Biochemist: How does a binder cover a site where hydrophobic patches on a helix and a sheet lie among charged, mostly acidic side chains? The target is a HicB family antitoxin from a type II toxin-antitoxin system of Euryarchaeota.

Its sequence is: MPEVLLNLKIEKLEEGGYLATSEELQGLVAQGRTIAETLEIAQDVARKLIESYQEHGDPLPFDLSETEANTKYSVKIPVGVV

The starting minibinder, of 63 residues, is: MSELEKRKLRLRRRMRKVRKEMIIESNKVLKIGSKAKKKALDLVKELFELVREYKEVKRELAQ

Here is the predicted structure of the unmutated complex.
């Protein structure tokens, strides 16, 4: 199954935890206790949203990028340090 | 139309409505920040339940 790439905005909350949103996939909102948990939830929300468009035959309101061969992708990952 | 097919149609209509509301509420979150997040998060929970129910109905109809 091909993967599609989505840009996320992640905000650290004053009350603790993190909030993810997307300008590309409007409707995506996810909150978790860590960045990693927030990313997992955001992926699930994105999947549900995309499935909803596809199951109804509705066009996606934006272009999603598939991964491409011979392409380098830079990402940041959360790493706990003592 | 069977009762299961009627339920599938009602779920599709509700999912589309929830998706439209999610777009509105997420734009509020983007515009004014995390203070607007409660309603958006509630809609996400509803979408998860609707998709689960829709998939179950589709599976039953395919049998």
């Amino acid at each position: 199954m091909p993967e599609v790439l989505l840009n996320l905005k992640i905000e650290k909350l004053e009350e603790g935890g993190y909030l993810a949103t997307s300008e590309e996939l409007q409707g995506l909102v996810a909150q978790g206790r860590t960045i990693a948990e927030t990313l997992e939830i955001a992926q699930d929300v994105a999947r549900k949203l995309i499935e909803s468009y596809q199951e109804h035959g509705d066009p996606l309101p934006f272009d999603l990028s598939e991964t491409e061969a011979n392409t380098k992708y830079s990402v940041k990952i959360p790493v706990g340090v003592v | 139309m069977s009762e299961l097919e009627k339920r599938k149609l009602r779920l599709r209509r509700r999912m589309r409505k929830v998706r439209k509301e999610m777009i509105i509420e997420s734009n509020k979150v983007l515009k004014i920040g995390s203070k607007a997040k409660k309603k958006a998060l509630d809609l996400v929970k509803e979408l998860f339940e609707l998709v689960r129910e829709y998939k179950e109905v589709k599976r039953e109809l395919a049998q």

Structural biologist: It lays two helices across the site, mixing nonpolar and basic side chains. All structures and outcomes here are computed rather than measured, and real binding may differ.

Biochemist: With binder isoleucine 23 to valine and valine 51 to threonine, is binding tighter or looser?

Structural biologist: Tighter, by prediction. Val23 still touches target Gln26, and Thr51 target Lys48. Some packing and a salt bridge disappear elsewhere, so the contacts don't explain the gain, and neither substitution can be credited alone. Both enter the parent sequence, the best design so far, on which each new variant is built.

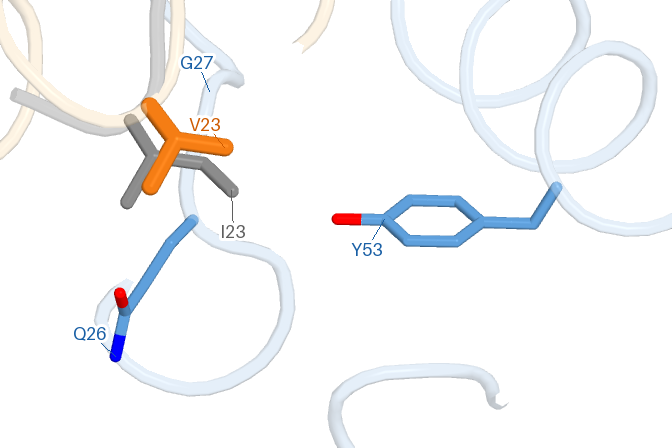
Isoleucine 23 to valine, with the old side chain gray, the new one orange, and target Gln26, Gly27 and Tyr53 blue. Throughout, dashed lines are the polar contacts of just the one model drawn; only those that persist from model to model count as bonds in the text.

Biochemist: Would serine 34 to tyrosine compromise the binder's hold?

Structural biologist: Yes, severely, the model suggests. Ser34, in the binder's loop, hydrogen bonds to target Glu11, whereas the variant cannot be placed reliably. The ring may be too bulky there.

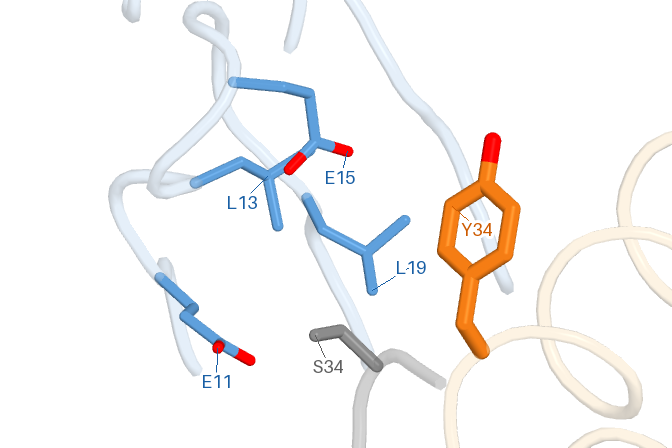
Serine 34 to tyrosine, overlaid on the parent's pose near target Glu11, Leu13, Glu15 and Leu19.

Biochemist: Does methionine 15 to tyrosine, with arginine 19 to valine, leave binding unchanged?

Structural biologist: No, predicted binding falls sharply, with no dependable docking. In the binder's first helix, Met15 only grazes target Ser52, but Arg19 hydrogen bonds to it, lies against target Leu49 and Tyr53, and pairs with Asp58. Losing arginine is the likelier cause, though tyrosine may contribute.

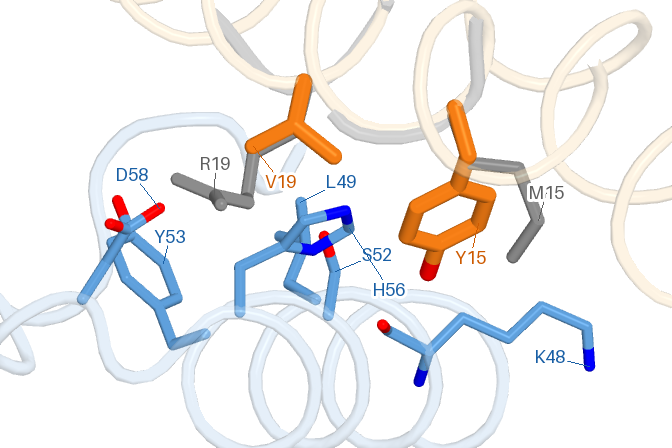
Methionine 15 to tyrosine and arginine 19 to valine, overlaid on the parent's pose near target Leu49, Ser52, Tyr53 and Asp58.

Biochemist: Can I order arginine 19 to threonine plus serine 26 to glutamine without losing binding?

Structural biologist: No, expect a large drop. No convincing complex emerges. Threonine cannot form the salt bridge to target Asp58, and glutamine may crowd target Gly27, whose backbone hydrogen bonds to binder Ser26. Either could be responsible.

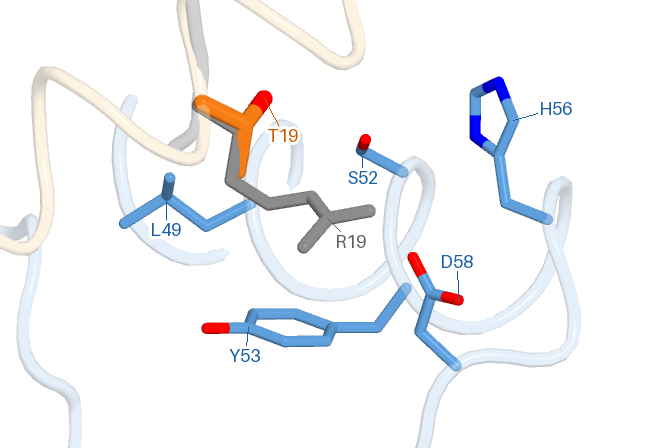
Arginine 19 to threonine, overlaid on the parent's pose near target Ser52, Tyr53 and Asp58.

Biochemist: Tell me what leucine 47 to phenylalanine does to the interaction.

Structural biologist: It tightens the modelled interaction. On the binder's second helix, Leu47 reaches only target Lys48, while Phe47 also covers Leu49 and Ser52, probably filling that surface better. Binder Lys55 also regains its salt bridge to target Glu51. Phe47 joins the parent sequence.

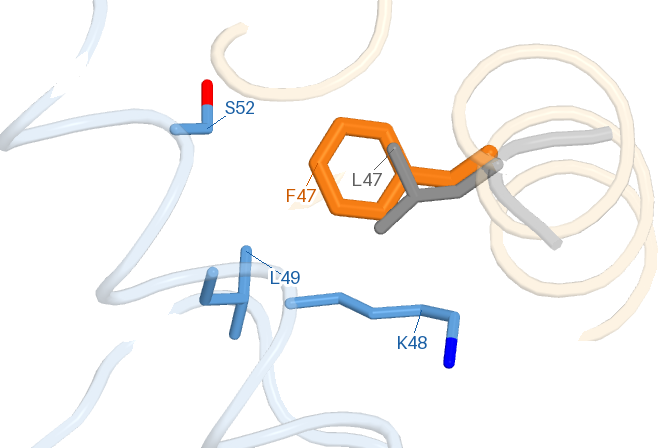
Leucine 47 to phenylalanine, beside target Lys48, Leu49 and Ser52.

Biochemist: Is the variant with methionine 22 to isoleucine and lysine 37 to tryptophan tighter or looser than that parent?

Structural biologist: Much looser, as computed. Ile22 keeps target Gly27 but loses methionine's contact with Leu49. Trp37 rests against target Leu19 and Gln31, giving up lysine's salt bridge to Glu15 and hydrogen bond to Gln31. Both substitutions plausibly cost something.

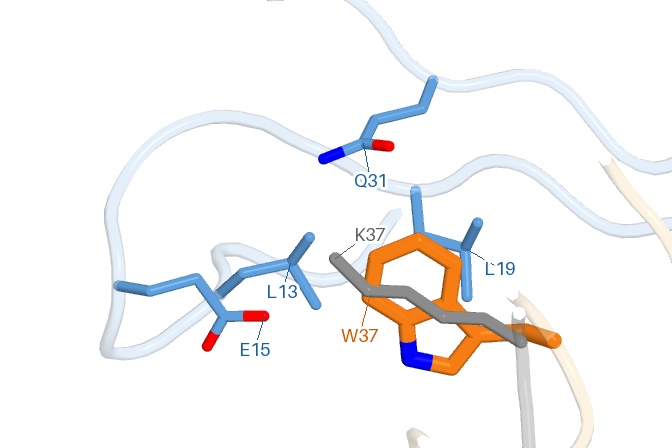
Lysine 37 to tryptophan, beside target Glu15, Leu19 and Gln31.

Biochemist: Would arginine 19 to lysine weaken the hold?

Structural biologist: Yes, greatly, in the prediction. Lysine keeps the salt bridge to target Asp58 and a hydrogen bond to Ser52, but no longer packs against that serine or bonds to its backbone. Binder Arg12 and Arg16 also lose contacts around target His56. Charge alone seems insufficient without arginine's broad, hydrogen-bonding guanidinium group.

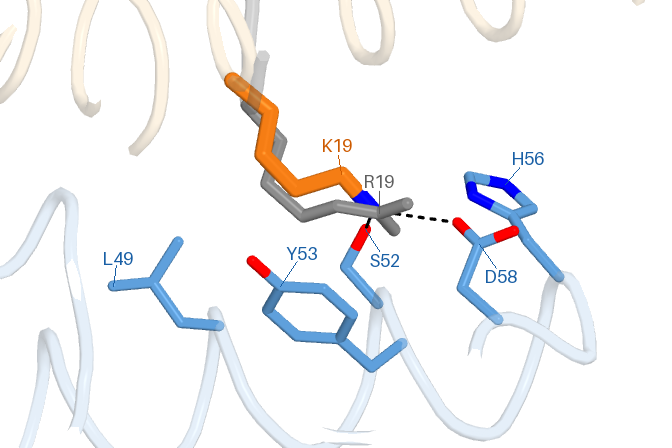
Arginine 19 to lysine, beside target Ser52, His56 and Asp58.

Biochemist: Does binding stay the same with arginine 19 to alanine and leucine 30 to tyrosine?

Structural biologist: No, it is predicted to fall steeply, and the binder's placement becomes uncertain. Alanine cannot supply arginine's polar network. Binder Leu30 normally lies on target Thr21 and Glu23, but tyrosine's own effect can't be separated out.

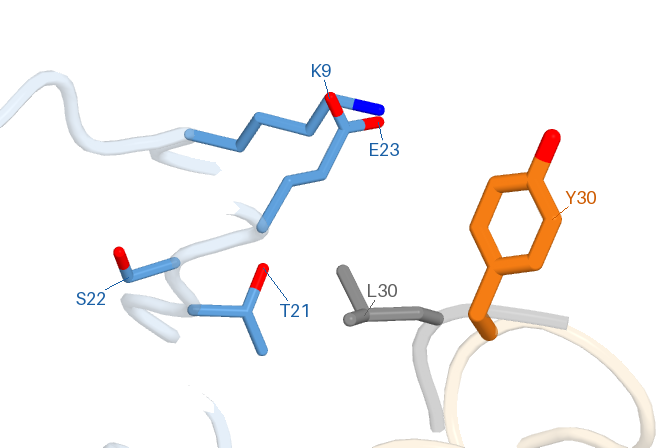
Leucine 30 to tyrosine, overlaid on the parent's pose near target Thr21, Ser22 and Glu23.

Biochemist: Could I order lysine 37 to valine without worrying about binding?

Structural biologist: No, binding is expected to drop. Valine still touches target Leu19 but loses the salt bridge to Glu15 and hydrogen bond to Gln31. This edge of the sheet apparently favors a long side chain with a charged tip.

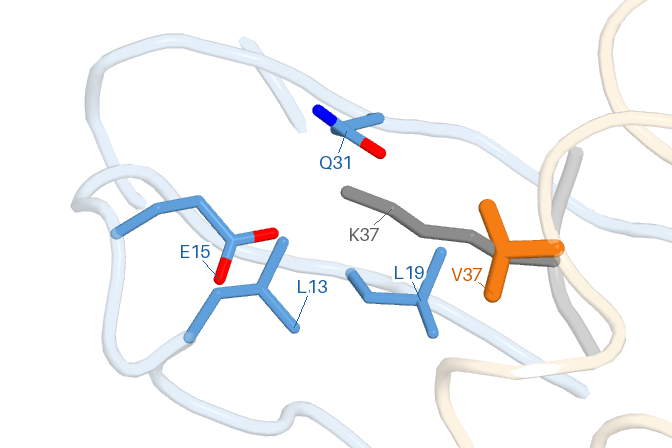
Lysine 37 to valine, beside target Glu15, Leu19 and Gln31.

Biochemist: What does arginine 16 to isoleucine do?

Structural biologist: It loosens the predicted interaction greatly, leaving no trustworthy arrangement. Binder Arg16 leans on target His56 and pairs with Asp58, so this acidic spot probably needs a partner that isoleucine cannot provide.

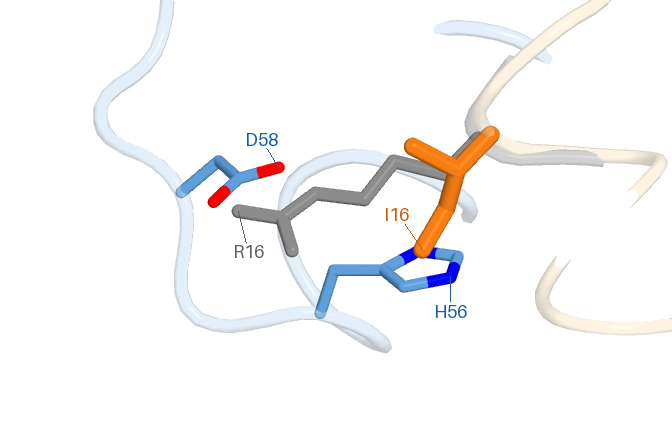
Arginine 16 to isoleucine, overlaid on the parent's pose near target His56 and Asp58.

Biochemist: Is phenylalanine 47 to histidine tighter or looser?

Structural biologist: Neither; predicted affinity roughly matches the parent sequence. Histidine keeps target Lys48 but loses Leu49 and Ser52. Those extra contacts therefore may not explain phenylalanine's advantage over leucine; perhaps a flat ring is what counts. Phe47 stays.

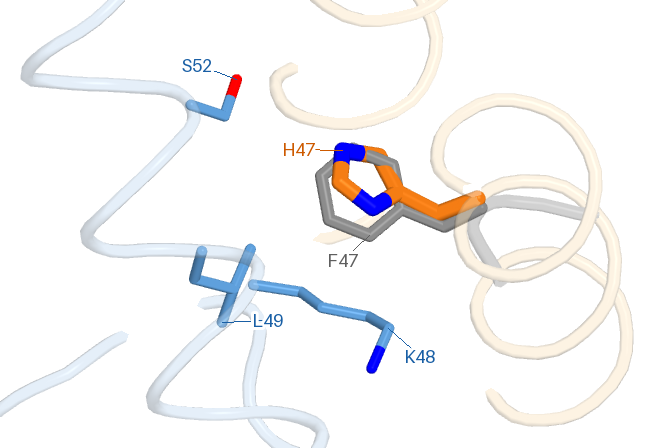
Phenylalanine 47 to histidine, beside target Lys48, Leu49 and Ser52.

Biochemist: Is binder valine 29 to glutamine likely to compromise the hold?

Structural biologist: Yes, the modelled loss is large. The side chain's contact shifts from target Thr21 to Leu19, and binder Ser34 loses its hydrogen bond to target Glu11. A longer, polar residue may unsettle the neighboring loop.

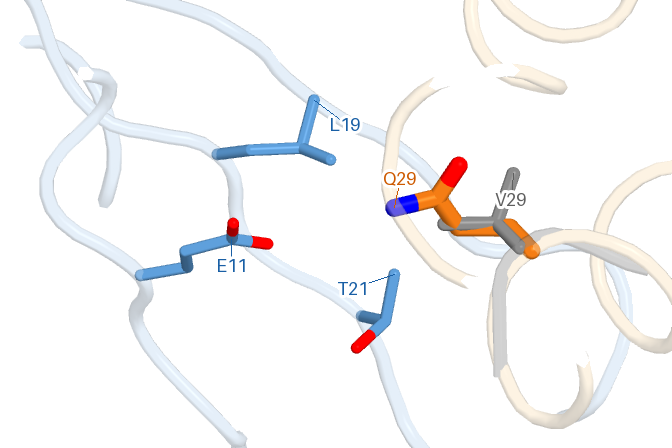
Valine 29 to glutamine, beside target Glu11, Leu19 and Thr21.

Biochemist: Does threonine 51 to aspartate leave binding unchanged?

Structural biologist: Yes, about unchanged in the model. Asp51 still touches target Lys48 and adds a salt bridge to it, but sits near the negative charge of target Glu51. Attraction and repulsion may cancel. The parent sequence keeps Thr51.

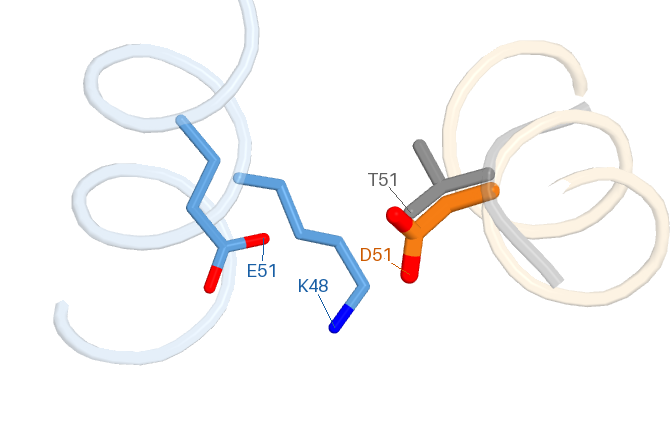
Threonine 51 to aspartate, beside target Lys48 and Glu51.

Biochemist: Can I order arginine 12 to glutamate with methionine 22 to threonine and keep binding?

Structural biologist: No, expect much weaker binding. Glu12 still touches target His56 but loses the hydrogen bonds to it and to the backbone of Glu55. Thr22, like isoleucine, keeps target Gly27 and misses Leu49. The charge reversal and the shortening can't be disentangled.

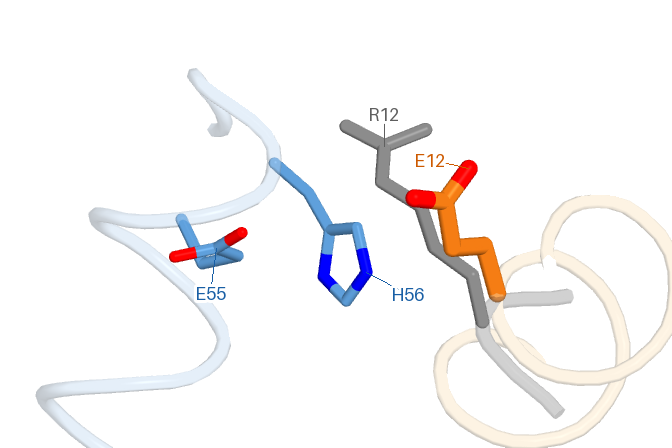
Arginine 12 to glutamate, beside target Glu55 and His56.

Biochemist: Say what leucine 41 to phenylalanine does.

Structural biologist: It loosens the computed interaction. Either side chain contacts target Leu19, Val29, Ala30 and Gln31, but with phenylalanine, binder Ser34 loses target Glu11 and binder Lys37 loses target Leu19. The ring may nudge its neighbors off the sheet.

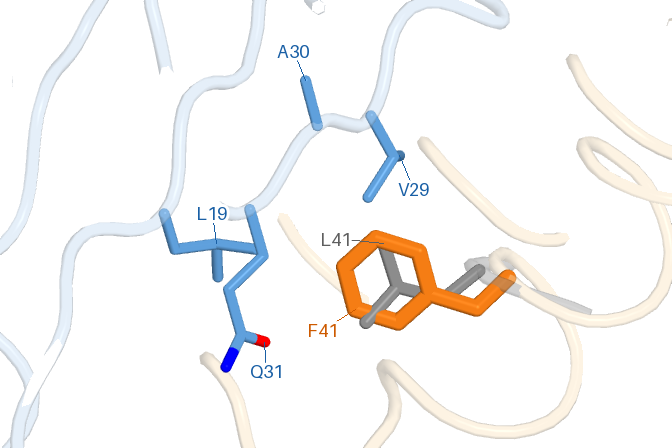
Leucine 41 to phenylalanine, beside target Leu19, Val29, Ala30 and Gln31.

Biochemist: Does alanine 40 to methionine give a tighter or a looser binder?

Structural biologist: Far looser, by prediction, with no well-defined binding mode. The methyl of binder Ala40 sits against target Val29, probably leaving no room for a long side chain.

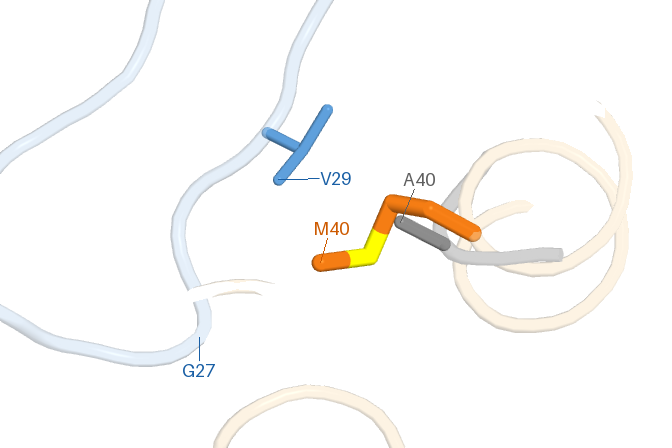
Alanine 40 to methionine, overlaid on the parent's pose near target Gly27 and Val29.

Biochemist: Would leucine 30 to alanine compromise the hold?

Structural biologist: Unlikely; the predicted hold stays about the same. Leucine touches target Thr21 and Glu23, while alanine makes no consistent contact, so that packing seems dispensable. The parent sequence keeps Leu30.

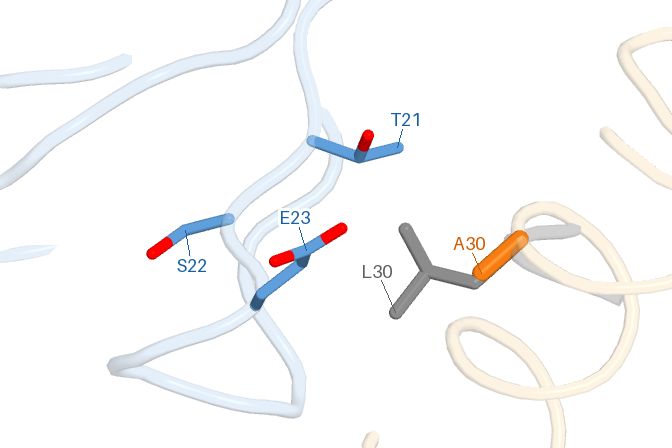
Leucine 30 to alanine, beside target Thr21, Ser22 and Glu23.

Biochemist: Which design comes out best overall?

Structural biologist: The one combining Val23, Phe47 and Thr51. It is predicted to bind far better than the start, with a confidently modelled interface.

Its sequence is: MSELEKRKLRLRRRMRKVRKEMVIESNKVLKIGSKAKKKALDLVKEFFELTREYKEVKRELAQ

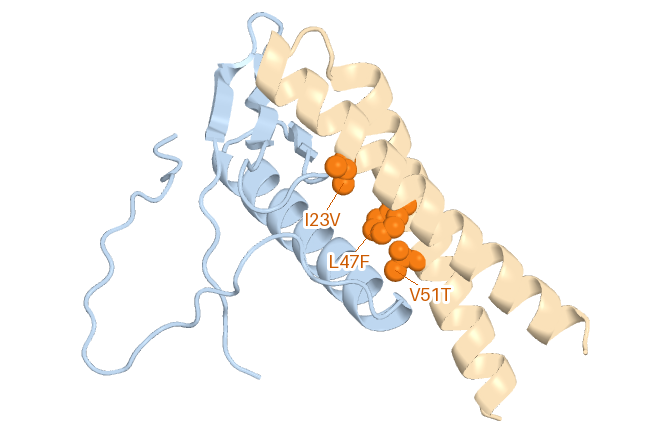
The final complex, with the target pale blue, the binder pale orange, and side chains that differ from the start as orange spheres.

Biochemist: So what does this target want from a binder?

Structural biologist: The predictions favor arginines at binder positions 16 and 19, facing target Asp58, and lysine at 37, facing target Glu15. Against the target's helix they favor a ring at binder position 47. Against its sheet they favor modest side chains: the binder's Val29, Ser34, Ala40 and Leu41. Binder Val23 and Thr51 are supported only as a pair, and the case for keeping Arg12, Met22 and Ser26 rests on double substitutions. Position 30 tolerates alanine, and 51 aspartate. The predictions argue against adding bulk along the sheet, removing those positive charges, or treating lysine as a stand-in for Arg19.